# Designing a minibinder against an Erythrobacter integron gene cassette protein

The target was an integron gene cassette protein from Erythrobacter, or possibly one domain of it. Its binding site spanned a set of strands and their adjoining loops, with a mix of aromatic, aliphatic and charged side chains.

Target sequence: MADYLGKQLKSDEMIDLLETHALEVVYHFDHFHEGAPDEYRITDASAGFEMLLDESQKVRTVFCYVSAEGGISAIDPAIVGVPFLHSIAEVEATGRTMECEFSSKEGIEFLGRELSWAKLTFGARAWHYEFENAALRKVTLMEGWSAP

Starting binder, a helical design of 82 residues: MKITREFRESYREFLRYAKKAVEDYPDNPDNGIQFLSDVASDLMAEDPDFAEFVNSLGSDGRVSRHALAREAYFAELERLAR

Here is the predicted structure of the unmutated complex.
């Protein structure tokens, strides 16, 4: 999944993905907030991922669902393309090894539950790890506006 | 659909979480919007009137939920910029 960041929708890699998984691209026109940029969304509920593409049709964000939720199956860790890290401490240690920027936040209220996240930032890219009850919930792979 | 007390409470809760999404995911609009969409999903499961509202916004409930979350997130971002 990480290798898709920054790819154009019409690239060979993206065409192969869409055809192999029989995926459709959904155009998100913002009916609610004037001036927000258009985006495109790809959802593979059986493979456990979603992608956001910017208005230029470049992959900006990949959400990898570590646990099944909202009708989306859990992703196979082998296809994600980044380490599955299972705590904030592991993400921090990995950041030191890779010599990249580390940030985190804890105590995020979610309807009576608590979330936390840890993020590694390197150049225009970031790996974002979200936790619930000390368990990895979601890995988000990011490029562009969300990294710097 | 009827604008019930339960619906108004669900909508207020959703907007309160828009503020939290901006606060708790400050550098990543995509993650903050996804968090807020997850909040909307849970509220839809608990409140049929809120679910009817979201589903009335378009033909695909998942698309409508994400669009609502995106609007609420950017509206809050604009409010804070003033």
């Amino acid at each position: 999944m990480a290798d898709y960041l920054g790819k154009q929708l019409k690239s060979d890699e993206m065409i192969d993905l869409l055809e192999t998984h029989a995926l459709e691209v959904v155009y998100h026109f913002d009916h609610f907030h004037e001036g927000a940029p258009d985006e495109y969304r790809i959802t593979d509920a059986s493979a456990g991922f979603e992608m956001l593409l910017d208005e230029s049709q470049k992959v900006r964000t990949v959400f990898c669902y570590v646990s099944a939720e909202g009708g989306i199956s859990a992703i196979d860790p082998a296809i994600v393309g980044v380490p599955f890290l299972h705590s904030i401490a592991e993400v921090e240690a990995t950041g030191r090894t890779m010599e990249c920027e580390f940030s985190s936040k804890e105590g995020i209220e979610f309807l009576g539950r608590e979330l936390s996240w840890a993020k590694l930032t390197f150049g225009a890219r970031a790996w974002h790890y979200e936790f619930e009850n000390a368990a990895l919930r979601k890995v988000t792979l990011m490029e562009g506006w969300s990294a710097p | 659909m009827k604008i019930t007390r339960e619906f108004r409470e669900s909508y207020r809760e959703f907007l309160r979480y828009a503020k939290k999404a901006v606060e708790d995911y400050p550098d990543n609009p995509d993650n903050g919007i996804q968090f807020l969409s997850d909040v909307a999903s849970d509220l839809m499961a608990e409140d049929p009137d809120f679910a009817e509202f979201v589903n009335s916004l378009g033909s695909d409930g998942r698309v409508s939920r994400h669009a609502l979350a995106r609007e609420a997130y950017f509206a809050e971002l604009e409010r804070l910029a003033r």

All structures and binding outcomes here were computed, not measured. Each candidate was made from the current lead, the best design up to that point, and compared with it.

Candidate 1. D24K, Y25F and E71L were predicted to destabilize the complex greatly. The binder changed pose, and positions 24 and 25 lost their contacts, including a salt bridge to target K105 and a hydrogen bond to target E130, which neither new side chain could reproduce. Position 71 moved from target F32 and H33 to F110 and R113. The starting design remained the lead.

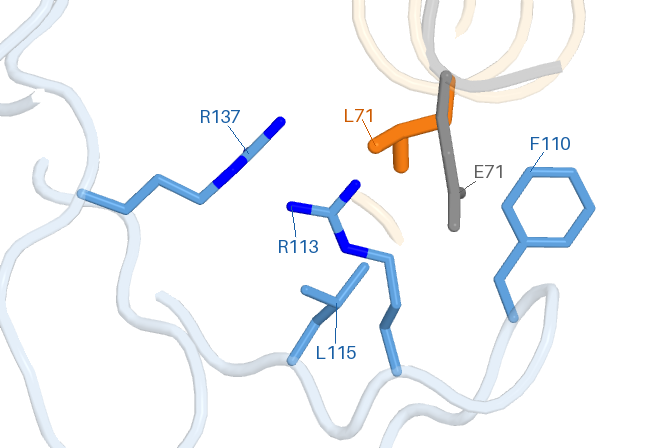
E71L near target F110 and R113, with the old binder laid onto the new pose, the old side chain gray, the new one orange and target residues blue. Throughout, dashed lines are the polar contacts of just the one model drawn; only those that persist from model to model count as bonds in the text.

Candidate 2. With P26A and N31L, predicted stability stayed about the same, and neither was kept. Loop position 26 had only grazed target W117. In helix 2, leucine gave up hydrogen bonds to target H128 and T140 but stayed against both and reached M142, so nonpolar contact may have compensated.

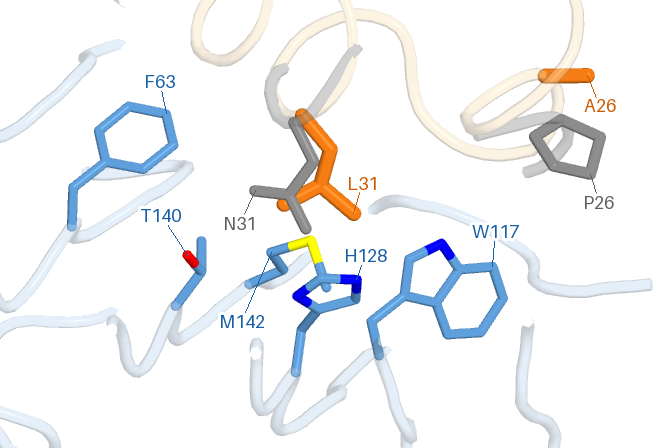
N31L and P26A with target W117, H128, T140 and M142.

Candidate 3. E13R, D42F and V63A made little difference to predicted stability and were dropped. Position 13 remained peripheral, and alanine drew back from target V26. F42 still touched target L111 but could not form the salt bridge to R113. Helix 1 also lost its salt bridges to target E109, suggesting that these ion pairs were dispensable.

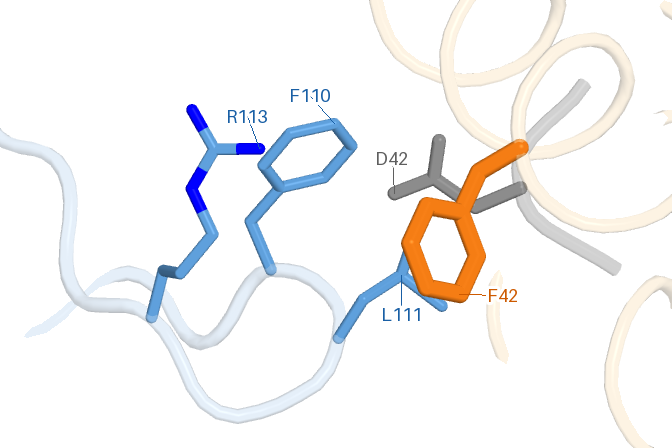
D42F beside target F110, L111 and R113.

Candidate 4. N28S, Q34N and F35V were predicted to stabilize the complex, giving a new lead. S28 stayed against target M142. The shorter N34 retained target F63 but lost hydrogen bonds to R41, E50 and Y65, while V35 retained target F110 and L115 but left I108. Binder K20, A21 and Y25 now reached target F110. Smaller side chains may have let the binder settle around that ring, though no substitution could be credited individually.

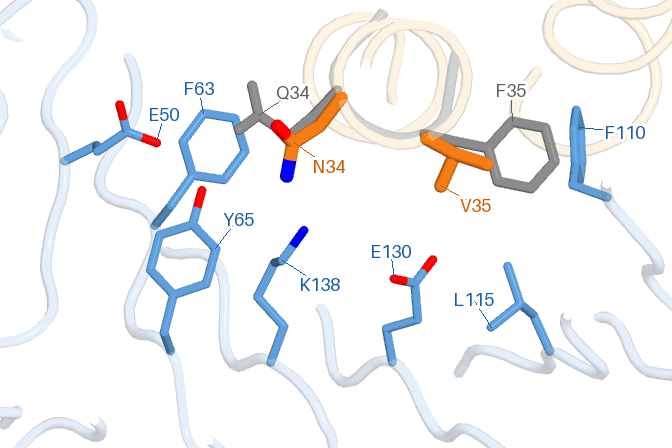
Q34N and F35V among target F63, Y65, F110 and L115.

Candidate 5. A21V and D27V were predicted to destabilize the complex and were discarded. V21 still met target F110, and V27 kept a backbone hydrogen bond to target K119 while adding contact with W117. Binder Y25 lost F110, perhaps crowded by the branched valine at 21, but the contacts gave no firm explanation.

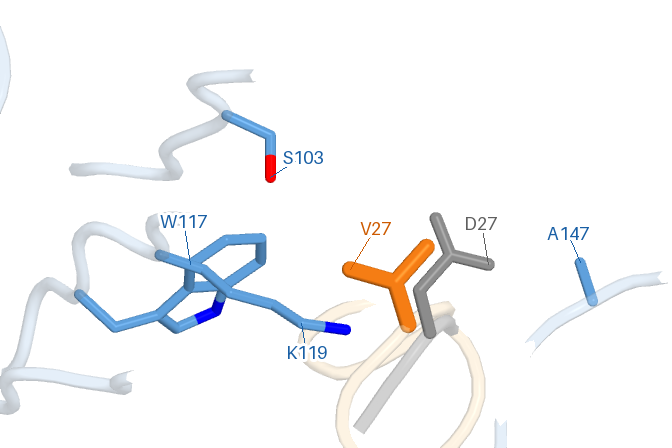
D27V near target W117 and K119.

Candidate 6. Predicted stability was essentially unchanged by E71D and F74M, both in helix 4, so the lead stood. D71 still lay against target F32 and, like the glutamate, near the negative charge of target D30. M74 reached target W145 where phenylalanine had lacked a steady partner, without evident benefit.

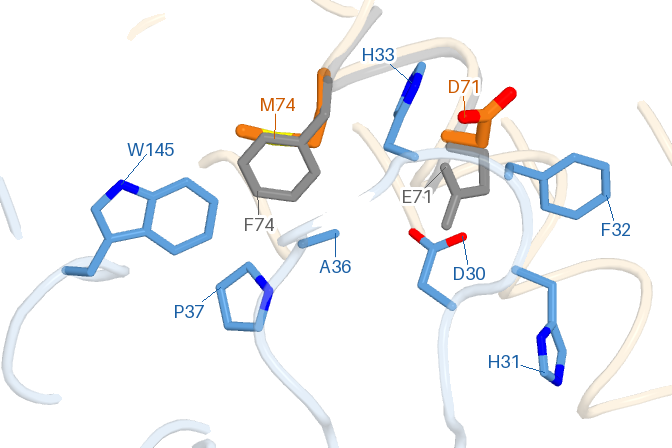
E71D and F74M with target D30, F32 and W145.

Candidate 7. P26A, S28M and N34Q together were predicted to destabilize the complex and were not retained. Position 26 remained out of contact. M28 extended to target K119 and H128, and Q34 regained a hydrogen bond to target Y65, but binder D27 lost its backbone bond to K119. The longer side chains may have disturbed the fit of the loop and helix 2.

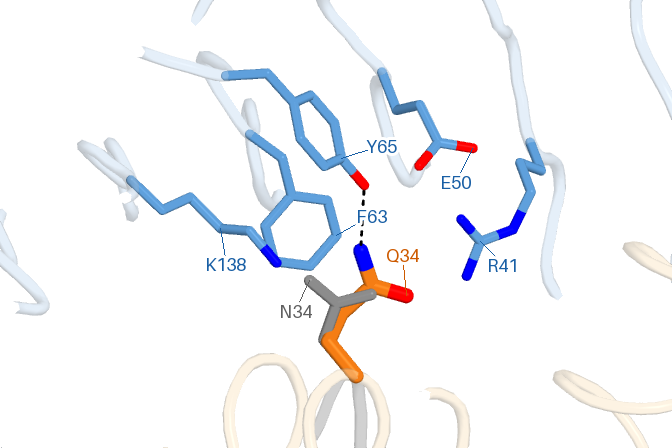
N34Q near target F63 and Y65.

Candidate 8. N31V and A67Q left predicted stability much as it was and were set aside. V31 lost the hydrogen bond to target T140 while remaining against H128 and T140, again suggesting that a nonpolar residue could serve here. Q67 exchanged contact with target H28 for a hydrogen bond to the F29 backbone.

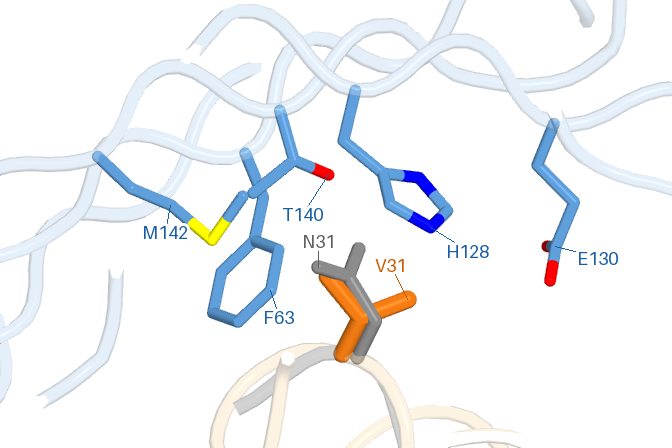
N31V against target H128 and T140.

Candidate 9. A large destabilization was predicted for D24K, F74H and E78D, and the lead was unchanged. In a different pose, H74 bonded to the backbone of target G70, and position 78 remained unengaged. D24 had lain against target K105, I108 and F110 and bonded to W117 through its backbone, whereas K24 had no lasting contact. A positive charge near target K105 was a plausible cause, shared with candidate 1.

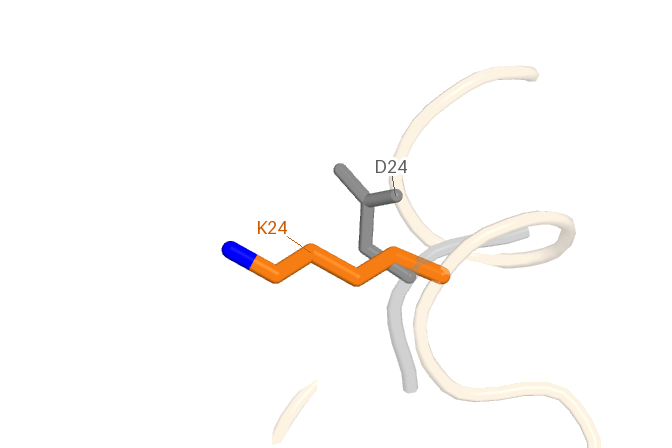
D24K with the old binder laid onto the new pose, and no target residue near enough to draw.

Candidate 10. A21R, D42E and L57K were predicted to destabilize the complex and were rejected. E42 preserved the contacts with target L111 and R113, but K57 in helix 3 largely withdrew from target F32. R21 bonded to the target E109 backbone instead of touching F110, which binder Y17, K20 and Y25 also lost. Long, charged side chains probably suited these aromatic surfaces poorly.

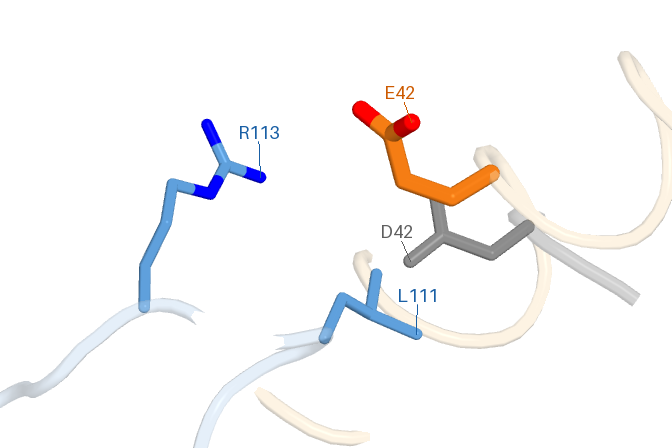
D42E beside target L111 and R113.

Candidate 11. For Y25D and F53D, the prediction was a less stable complex, so neither was carried forward. The pose changed, and neither aspartate held a contact. Y25 had touched target I108, F110, W117 and H128 and hydrogen-bonded to E130, while F53 had rested against target F32. Small carboxylates were presumably poor replacements for rings on these surfaces.

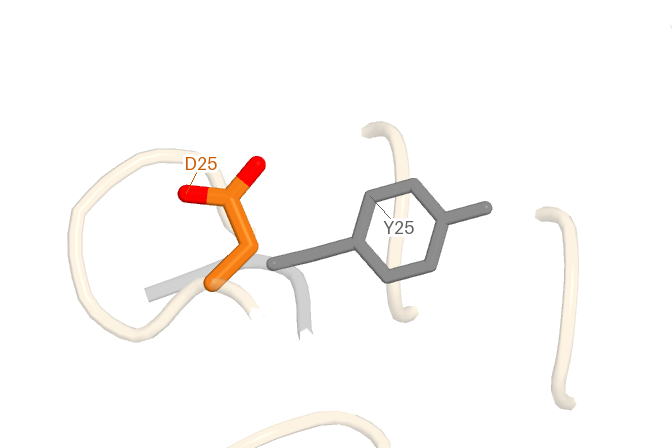
Y25D with the old binder laid onto the new pose, and no target residue within drawing range.

Candidate 12. V35M, R70K and E78N were predicted to destabilize the complex, leaving the lead in place. M35 kept target F110 and L115, and N78 gained a hydrogen bond to the target E34 backbone. K70 still bonded to the target P37 backbone but turned toward H28 and A36, losing the salt bridge to E39. Arginine's broader charged group may have been better at spanning both partners.

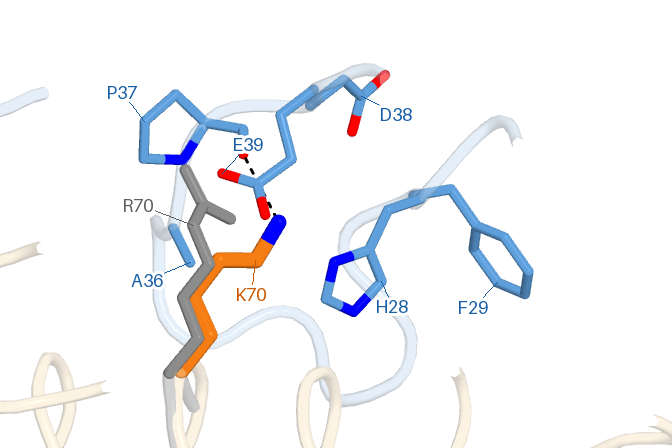
R70K among target H28, A36, P37 and E39.

Candidate 13. Y17F and L68F had no clear effect on predicted stability and were not adopted. F17 kept its contacts with target F110 and L111 but lacked the hydroxyl that had bonded to the L111 backbone, implying that the ring mattered more. Position 68 had no steady partner either way.

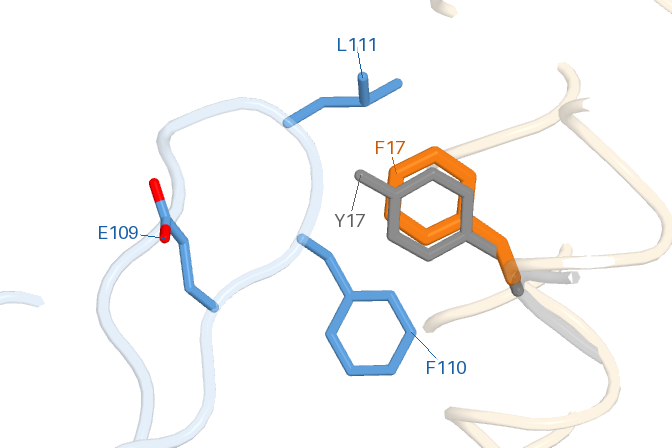
Y17F beside target F110 and L111.

Candidate 14. Destabilization was predicted for D30W, R62E and E78D, which were discarded. W30 retained nonpolar contact with target L52 and F63 but lost the salt bridge to R60 and the hydrogen bond to T61. E62 turned a salt bridge with target E50 into a pairing of like charges and lost Y65 and I72. These losses probably outweighed the new hydrogen bond from D78 to target H33.

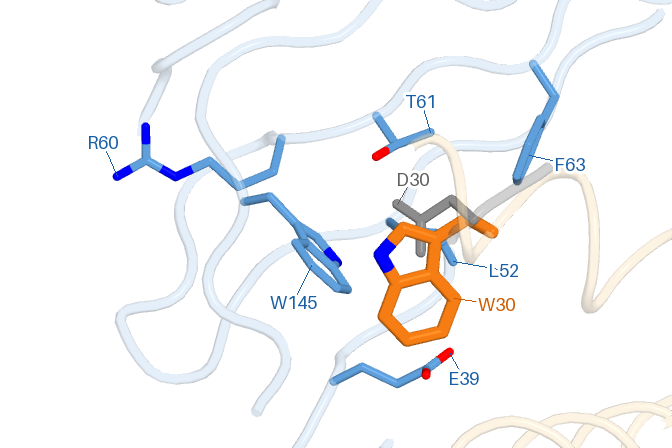
D30W among target L52, R60, T61 and F63.

Candidate 15. D24H and Y25R were predicted to destabilize the complex severely, and the lead stood. The binder adopted another pose, with both positions detached from the target surface around I108, F110 and W117. Every candidate altering either position had changed pose, suggesting that the pair anchored the binder, although neither was ever substituted alone.

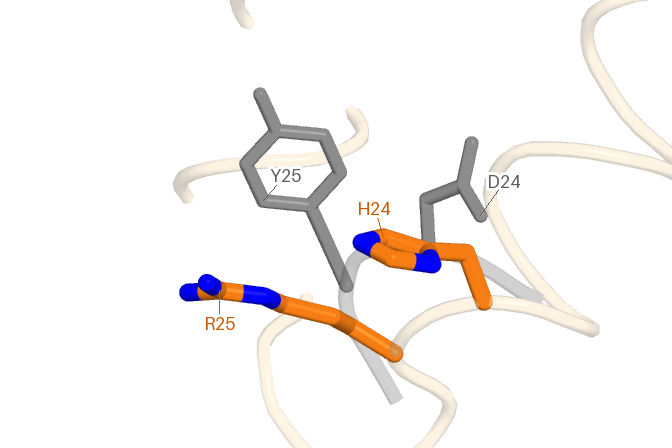
Y25R and D24H with the old binder laid onto the new pose, and no target residue close enough to show.

Candidate 16. S28M, V35F and H66Y left the complex about as stable in the prediction and were not kept. M28 traded target M142 for W117, K119 and H128, and Y66 hydrogen-bonded to target E39 instead of R41. F35 regained target I108, and helix 1 recovered polar contacts with E109, while binder K20, A21 and Y25 lost F110. Gains and losses apparently balanced, so the larger residues at 28 and 35 could be tolerated.

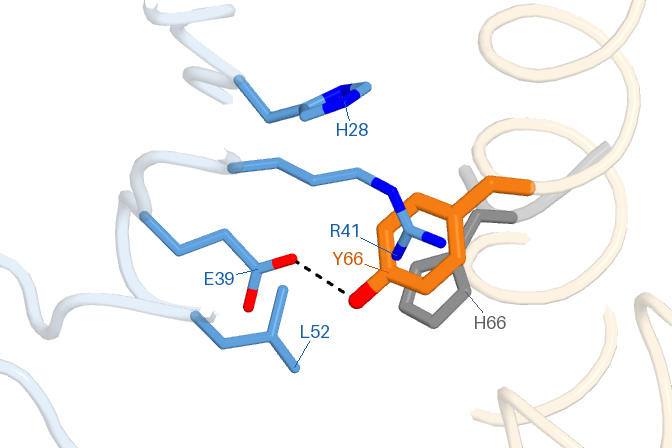
H66Y near target H28, E39 and R41.

Candidate 17. V63T and A67I, both in helix 4, were predicted to stabilize the complex and became the lead. Threonine, similar to valine in shape but bearing a hydroxyl, exchanged contact with target V26 for a hydrogen bond to R41, which binder H66 ceased to make. I67 lay against target H31, where alanine had touched H28. Binder H66 now reached H28, and F74 reached target G35 and P37. Helix 4 may have seated better along this loop, though the two contributions were not separated.

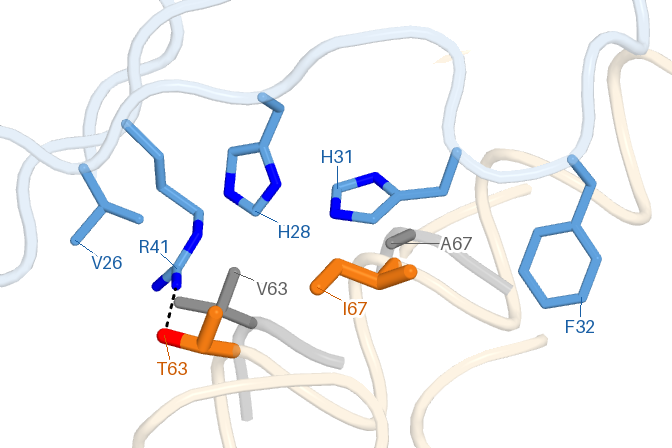
V63T and A67I with target V26, H28, H31 and R41.

Candidate 17 was the best design overall. It carried N28S, Q34N, F35V, V63T and A67I, and was predicted to form a far more stable complex than the starting design, with a confidently modelled interface.

Final binder sequence: MKITREFRESYREFLRYAKKAVEDYPDSPDNGINVLSDVASDLMAEDPDFAEFVNSLGSDGRTSRHILAREAYFAELERLAR

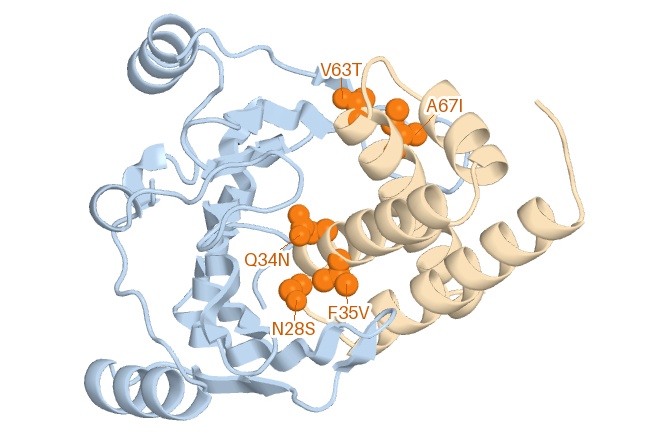
The final complex, with the target pale blue, the binder pale orange and side chains differing from the start as orange spheres.

Because substitutions always came in groups, the preferences of single positions remained inferences. The predictions favored covering target I108, F110, L111 and W117 with binder D24 and Y25, an aromatic ring at 17, a small residue at 21 and a hydrophobic one at 35. The compact combination of S28, N34 and V35 was favored, while position 31 accepted asparagine, leucine or valine against target H128 and T140.

Elsewhere, the predictions favored complementary charges: binder D30 with target R60, binder R62 with target E50, and binder R70 with target E39. Helix 4 did best with a hydroxyl at 63 for target R41 and a branched hydrophobic residue at 67 for target H31. The changes to avoid, on these predictions, were replacing D24 or Y25, enlarging position 21, putting charges at 53 or 57 against target F32, and breaking those three salt bridges.